The target is a DUF1801 domain-containing protein from Enterococcus.

Target sequence: MTIIANYIRQQPQHQTQLTEIYQAILAVVPQETTEKIAYGMPTFYLNGNLVHFAAAKQHLGFYPTPSAIQRFSKELRPFKTSKGAIQFLPRDSHKLRL

Starting minibinder sequence: QHFRFEFSERDFNRAQALFLIALFVLEAVLARLSPKNERARERYRRLRRPASYYVSLLAAILESSGDDTFVFEIDADDDEDFFSFFLRFLRN

The two are predicted to dock like this:
Amino acid sequence: MTIIANYIRQQPQHQTQLTEIYQAILAVVPQETTEKIAYGMPTFYLNGNLVHFAAAKQHLGFYPTPSAIQRFSKELRPFKTSKGAIQFLPRDSHKLRL
Amino acid sequence: QHFRFEFSERDFNRAQALFLIALFVLEAVLARLSPKNERARERYRRLRRPASYYVSLLAAILESSGDDTFVFEIDADDDEDFFSFFLRFLRN
Repeated sequence: MTIIANYIRQQPQHQTQLTEIYQAILAVVPQETTEKIAYGMPTFYLNGNLVHFAAAKQHLGFYPTPSAIQRFSKELRPFKTSKGAIQFLPRDSHKLRL
Repeated sequence: QHFRFEFSERDFNRAQALFLIALFVLEAVLARLSPKNERARERYRRLRRPASYYVSLLAAILESSGDDTFVFEIDADDDEDFFSFFLRFLRN
């Protein structure tokens, strides 16, 4: 059991969604990527901290790199700086219509 | 700087979240790959699409949300293995 898998096991309220996030990241990263805990959060490492994710009580946090934010800055405009949260309404998908 | 994306399980479409996560991870990998590993860098670079492509694909997925199953099959070669896997992952 990896260190991130152990973290997920200890989060029963979010375990399914954390597992999906974990597996989505694993599908993209190269084989030399390692796992660790940094800042109290599950972290993928590849020549430095790659991404972090964590469970909060009512939300899941994801912390991408600055270069990813910069590349998608136009598409992220509805989400940037809005109180630090991304809101996606379940039946409302037009947030990404530009 | 740190940007933080927070999602409520109730307020966030599963496919939308996983798709965004995969896009951001792809960019992070490109930023972290060793300059000496040119074959890996080129492979990941070829998986990259213009941002408008991903926005259009995500919008199409979101507009087809509901009871209908959105199936998007690509007979991918090695250069599209990530994209094919991600689409299969969304079907679950």

None of these binders has been made or assayed, and all structures and effects on binding are computed predictions.

## Design 1: A28V and V55H

Binder A28, in helix 1, rests against target L50, and binder V55, in helix 2, against target E75. With A28V and V55H, predicted binding is greatly reduced. No reliable complex emerges, so there are no new contacts to inspect. Both side chains grow and either might crowd its site, but their effects cannot be separated.

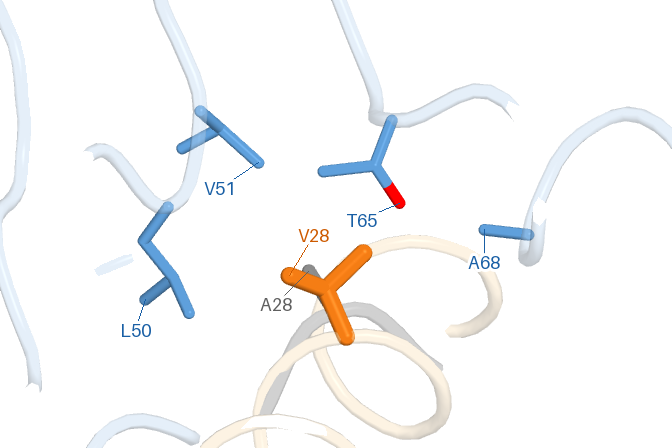
A28V near target L50, V51, T65 and A68, with the old side chain in gray, the new one in orange and target residues in blue. Only one of the repeated predictions is pictured each time, with dashes for its possible hydrogen bonds; a bond that most other predictions lack is treated as absent in the text.

## Design 2: A31E and S52A

Binder A31, in helix 1, only grazes target S67, as does S52, in helix 2, with target E75. The A31E and S52A design is a much better predicted binder and becomes the parent.

E31 lies against target T65 and hydrogen bonds to T65 and S67, while A52 remains peripheral. A carboxylate suits these hydroxyl-bearing residues, making A31E the likelier cause, though it is not tested alone. The binder also shifts. Its first strand loses contacts, including the backbone bond from F5 to target F62, while binder L20, I21 and F24 gain contacts with target L76, F88 and I86, respectively.

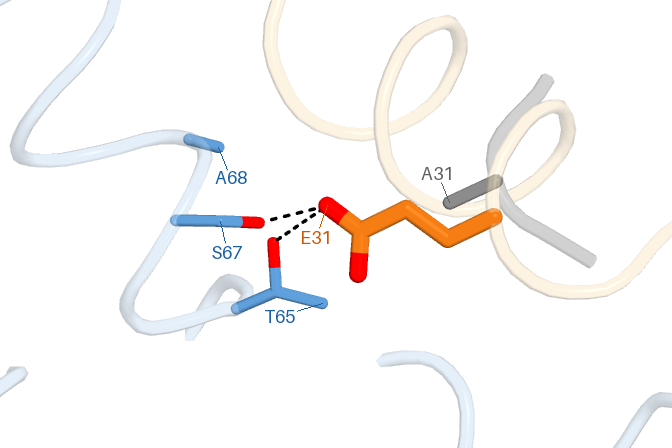
A31E near target T65, S67 and A68.

## Design 3: L26A and S34P

Binder L26, in helix 1, and S34, in the following loop, lightly touch target V28 and N47, respectively. L26A with S34P is predicted to be about neutral, and the parent is retained. The new residues are equally marginal, suggesting that neither position carries much of the interface. Nearby, binder I21 trades target F62 for A24 and I25, and binder A59 reaches target P78.

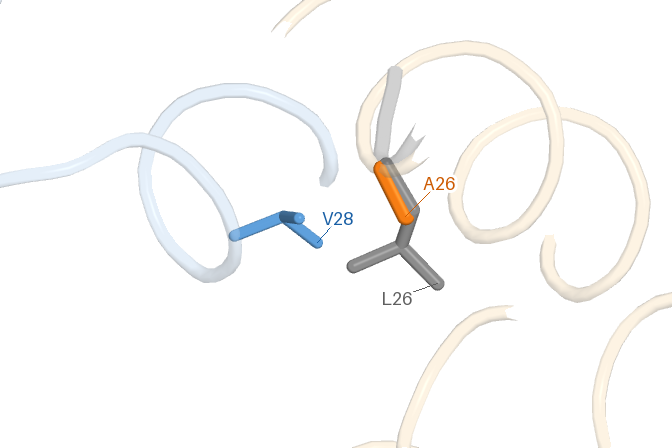
L26A near target V28.

## Design 4: Q16G and I21V

In helix 1, binder Q16 contacts target F79, and binder I21 sits among target I21, F62 and F88. Q16G with I21V is predicted to bind worse. G16 has no lasting contact, and V21 keeps the aromatic partners but no longer reaches target I21. Thinner packing could explain the result, as could the tendency of glycine to destabilize helices.

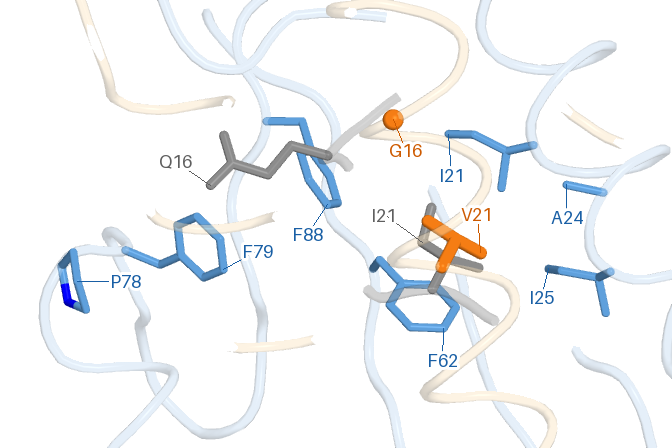
I21V and Q16G near target I21, F62, F79 and F88.

## Design 5: V25I, E31D and L90K

Binder V25, in helix 1, meets target I25, V28 and F62, and binder E31 bonds to target T65 and S67. L90, in binder helix 3, has no persistent partner. Together, V25I, E31D and L90K give a far poorer predicted binder.

The isoleucine adds target V51, and K90 stays off the target. D31 loses the hydrogen bonds, probably because aspartate is a methylene shorter than glutamate. This fits the interpretation of design 2, although crowding at position 25 or a charge at 90 may contribute.

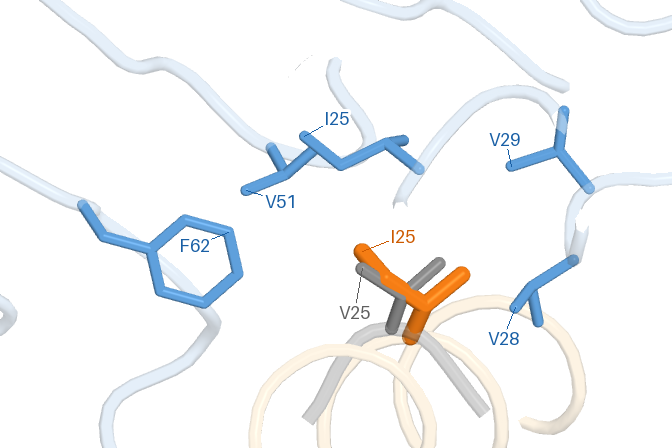
V25I near target I25, V28, V51 and F62.

## Design 6: L20R, E27G and R32Q

These substitutions all lie in helix 1. Binder L20 contacts target L76, F79, I86 and F88, and binder E27 touches target F72 and forms a salt bridge with R71. Binder R32 lies along target L46, G48 and L50, with hydrogen bonds involving N47 and N49. The combination of L20R, E27G and R32Q is predicted to be strongly deleterious.

R20 turns toward target E75 and P78, leaving most of the nonpolar patch, and G27 gives up the salt bridge. Q32 preserves much of the hydrogen bonding but loses target G48. The changes at 20 and 27 look the most disruptive.

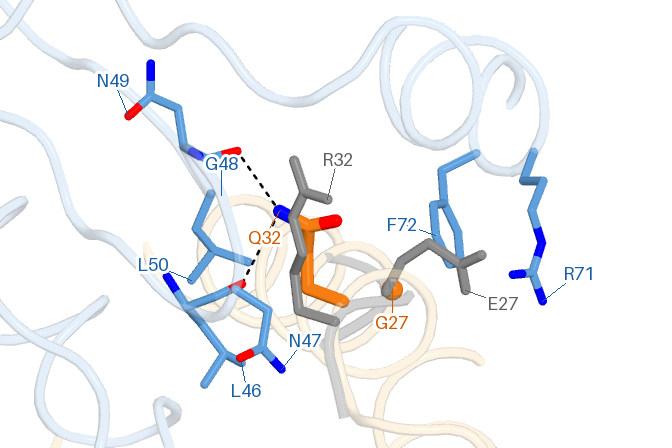
R32Q and E27G near target L46, N47, G48, N49, L50, R71 and F72.

## Design 7: F24E and E27Y

Binder F24, midway along helix 1, fills a pocket lined by target F62, P64, A68, I69, F72, L76 and I86, while binder E27 pairs with target R71. Predicted binding falls sharply with F24E and E27Y, and the binder cannot be placed with confidence. Burying a carboxylate in a hydrophobic pocket is probably costly, and tyrosine cannot replace a salt bridge.

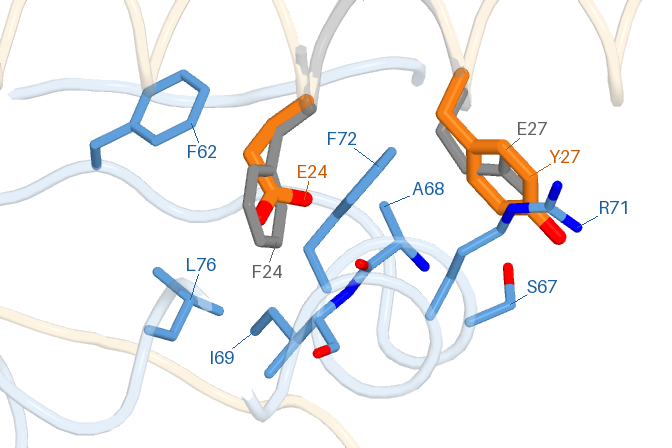
F24E and E27Y near target F62, A68, I69, R71, F72 and L76.

## Design 8: A17W and L26M

In helix 1, binder A17 lies against target F88 and binder L26 brushes target V28. A17W with L26M is a poorer predicted binder. W17 still contacts F88, and M26 engages V28 more fully, so the contacts do not explain the decline. The indole may be awkward to fit where a methyl group sufficed.

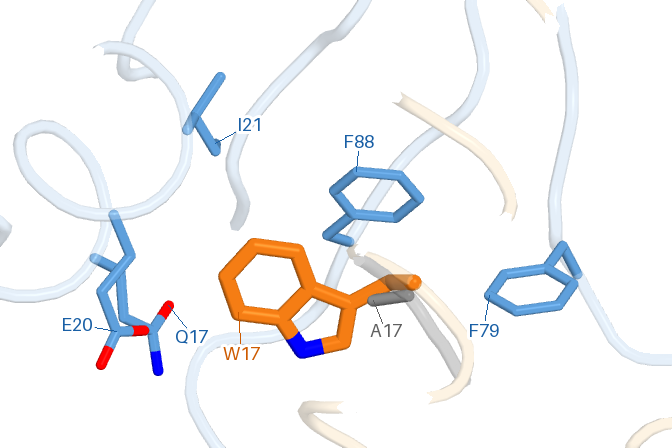
A17W near target Q17, E20, I21, F79 and F88.

## Design 9: D11E, R32K and F85A

Binder D11, early in helix 1, has no stable target contact. Binder R32 follows the target's L46–L50 segment, and F85, in binder helix 3, touches target A27. With D11E, R32K and F85A, the design is predicted to bind much worse.

E11 remains uninvolved, and A85 loses the target. K32 keeps the charge and the backbone bond to target N47, but loses G48 and the bond to N49. Arginine's reach and branched hydrogen-bonding group may therefore matter beyond its charge, though F85A could account for much of the loss.

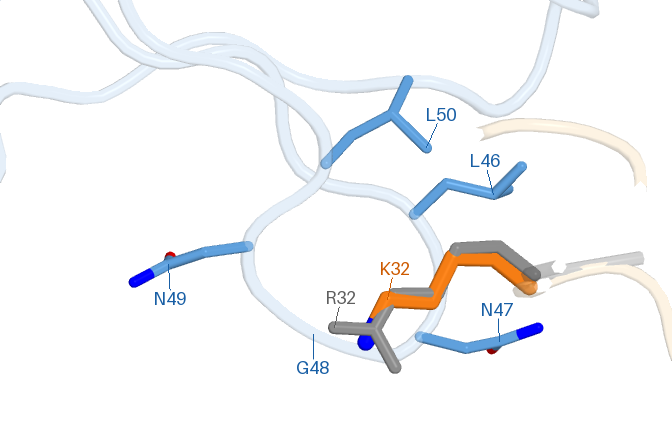
R32K near target L46, N47, G48, N49 and L50.

## Design 10: F5L and F85A

In the parent, F5 of the binder's first strand has no consistent target contact, while binder F85 meets target A27. F5L with F85A greatly reduces predicted binding. L5 only skims target L96 and L98, and A85 makes no lasting contact, although binder F83 and L87 now reach target A24 and V28. These modest changes hardly explain so large a decline. Removing the aromatic rings may disturb the binder's own packing.

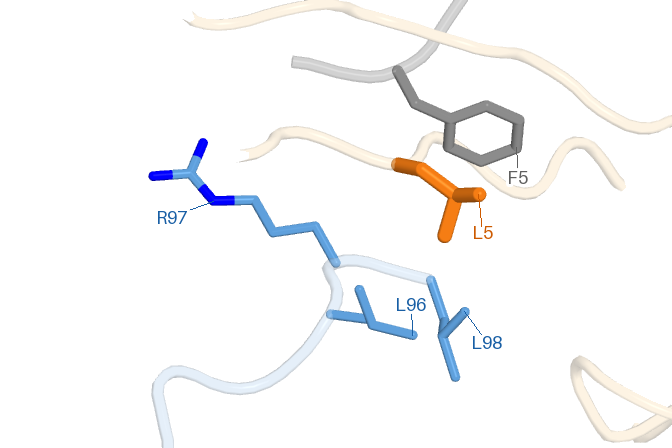
F5L near target L96, R97 and L98.

## Design 11: D11G and F89R

Binder D11 makes no lasting contact, and F89, in binder helix 3, lies against target Q23. D11G with F89R is predicted to be deleterious. Neither new residue holds the target, the binder shifts, and its E31 no longer packs against target T65. Glycine in a helix or the loss of an aromatic anchor could underlie this movement.

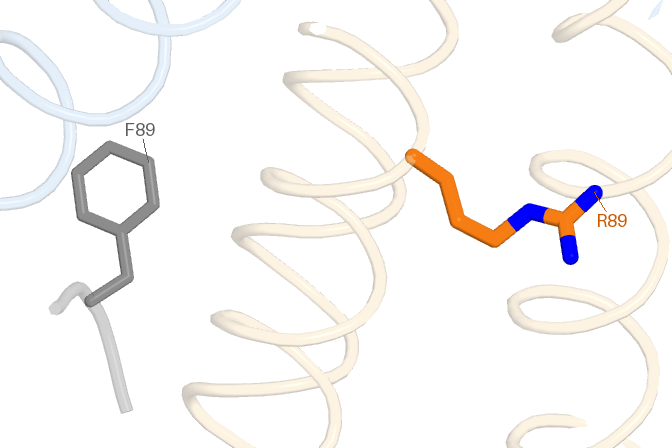
F89R, with the old binder superimposed on the new pose and no target residue close enough to be drawn.

## Design 12: L20A, L26A and A60D

Binder L20 contacts target L76, F79, I86 and F88, and binder L26 grazes target V28. A60, in binder helix 2, has no regular partner. With L20A, L26A and A60D, predicted binding is improved, and this design becomes the parent.

D60 forms a salt bridge with target R77. A20 retains target F79 and F88, and A26 stays marginal. Binder I21 gains target A24 and I25, and binder A59 gains target P78, but these contacts also arose with L26A in the neutral design 3. The gain thus more likely comes from the new charge pair, a better fit at position 20, or both.

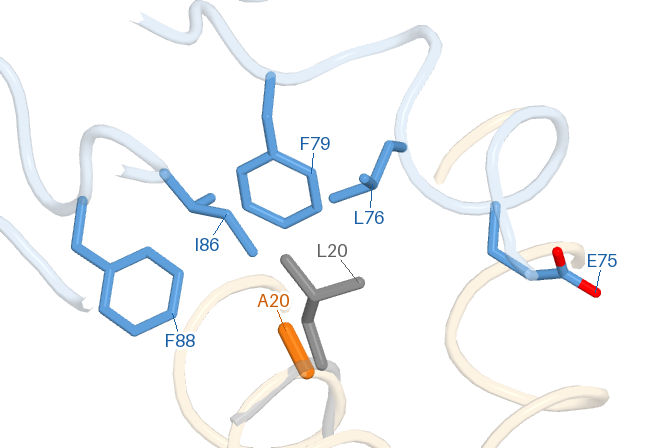
L20A near target E75, L76, F79, I86 and F88.

## Design 13: A17W and L23W

In helix 1 of the new parent, A17 touches target F88 and L23 lies against target F72 and E75. A17W with L23W is predicted to bind far worse. W17 adds target Q17 and L89, while W23 keeps only F72. Binder Q16 loses target F79, and the salt bridge from binder D60 to target R77 disappears. The bulky rings may hold the surfaces apart.

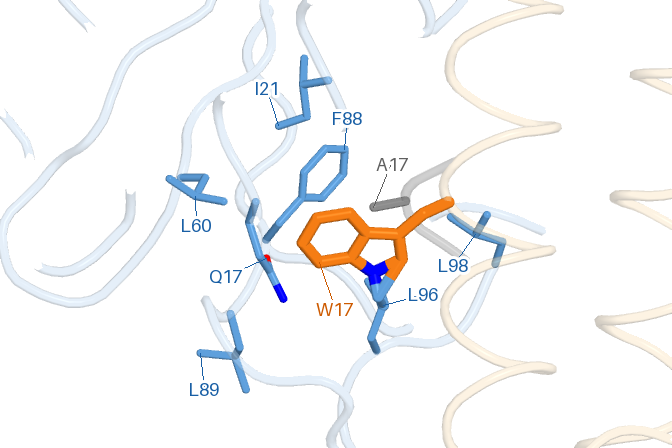
A17W near target Q17, I21, F88 and L89.

## Design 14: N13M, A40R and A51Y

Binder N13, in helix 1, makes slight contact with target L89, while A40 and A51, in binder helix 2, have no stable partners. N13M, A40R and A51Y yield a poorer predicted binder. R40 forms a salt bridge with target E32, but M13 and Y51 do not engage, and binder I21 loses target A24 and I25. The cause is unclear; an added salt bridge does not guarantee a better prediction.

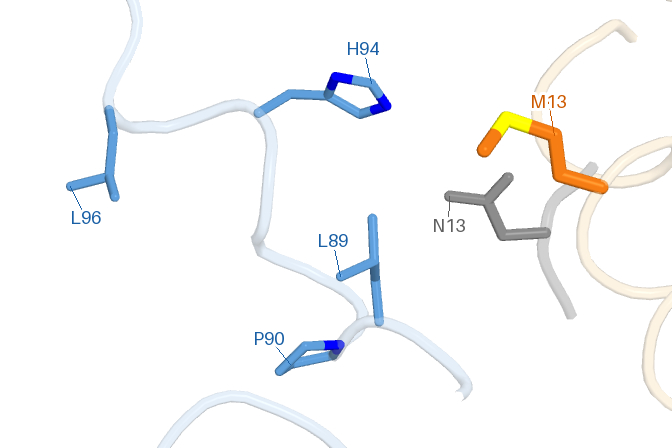
N13M near target L89, P90, H94 and L96.

## Design 15: L23I, R43Q and E63Y

Binder L23 contacts target F72 and E75. In binder helix 2, R43 hydrogen bonds to the backbone of target V28, and E63 forms a salt bridge with target R77. Predicted binding is much reduced by L23I, R43Q and E63Y.

I23 keeps the same partners, although binder V25 loses target F62. Q43 no longer reaches the target, and Y63 exchanges the salt bridge for a hydrogen bond to the R77 backbone. Weaker polar anchoring of helix 2 is a plausible cause.

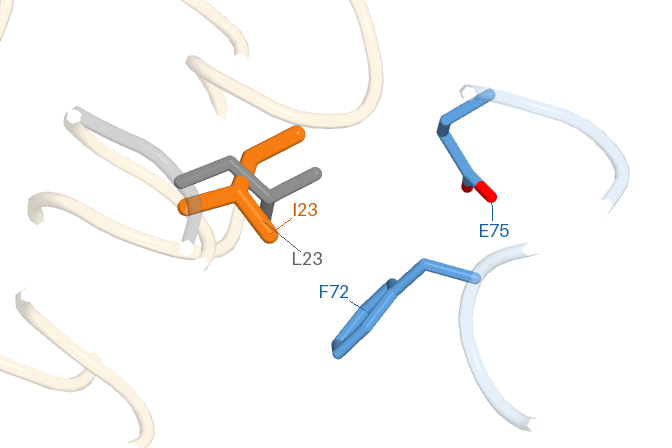
L23I near target F72 and E75.

## Design 16: A17N and E27M

Binder A17 sits against target F88, and binder E27 contacts target A68 and F72 while pairing with R71. A17N with E27M is predicted to be highly deleterious. The binder shifts, N17 leaves F88 for glancing contacts, and M27 keeps only F72. A polar amide probably suits the aromatic surface poorly, and methionine cannot balance the charge of R71.

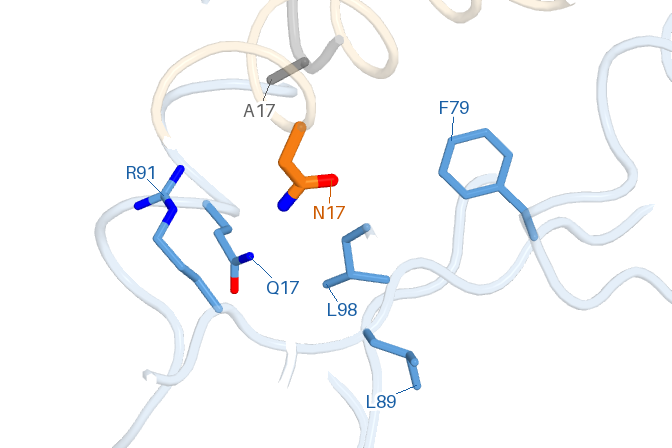
A17N near target Q17, F79, L89, R91 and L98, with the old binder superimposed on the new pose.

## The final design

Design 12 is the best overall. It carries A31E and S52A from design 2, together with L20A, L26A and A60D. It is a far better predicted binder than the starting sequence, with a confidently modelled interface.

Final sequence: QHFRFEFSERDFNRAQALFAIALFVAEAVLERLSPKNERARERYRRLRRPAAYYVSLLADILESSGDDTFVFEIDADDDEDFFSFFLRFLRN

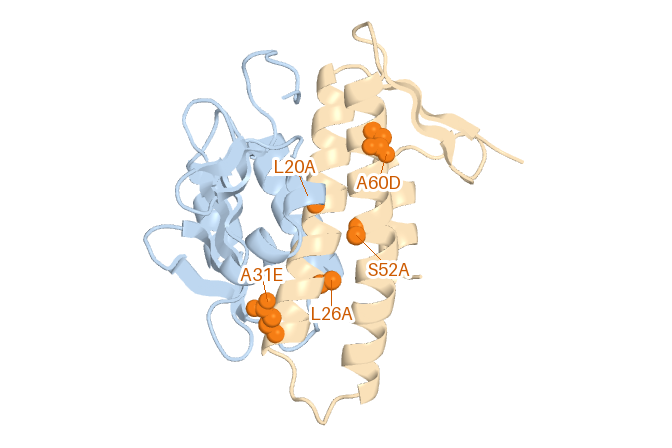
The final complex, with the target in pale blue, the binder in pale orange and side chains that differ from the start as orange spheres.

## What the predictions favor

The predictions favor a nonpolar face on binder helix 1. F24 fills the pocket around target F62, F72 and L76, while binder I21 and V25 cover the patch around target I21, I25 and V28. Small residues appear to suit binder positions 17 and 20, against target F88, and 28, against target L50.

Around this core, the favored side chains are charged and mostly long. Binder E31 reaches target T65 and S67, E27 pairs with target R71, and D60 and E63 pair with target R77. Binder R32 and R43 bond to the target backbone at N49 and V28.

The predictions disfavor charge at binder positions 20 and 24, bulk at 17, 23 and 28, shorter side chains at 31 and 32, loss of the acid at 27, and glycine in helix 1. They also favor keeping binder F85 and F89, despite their limited contact with the target. Because every design combines substitutions, each of these preferences remains an inference.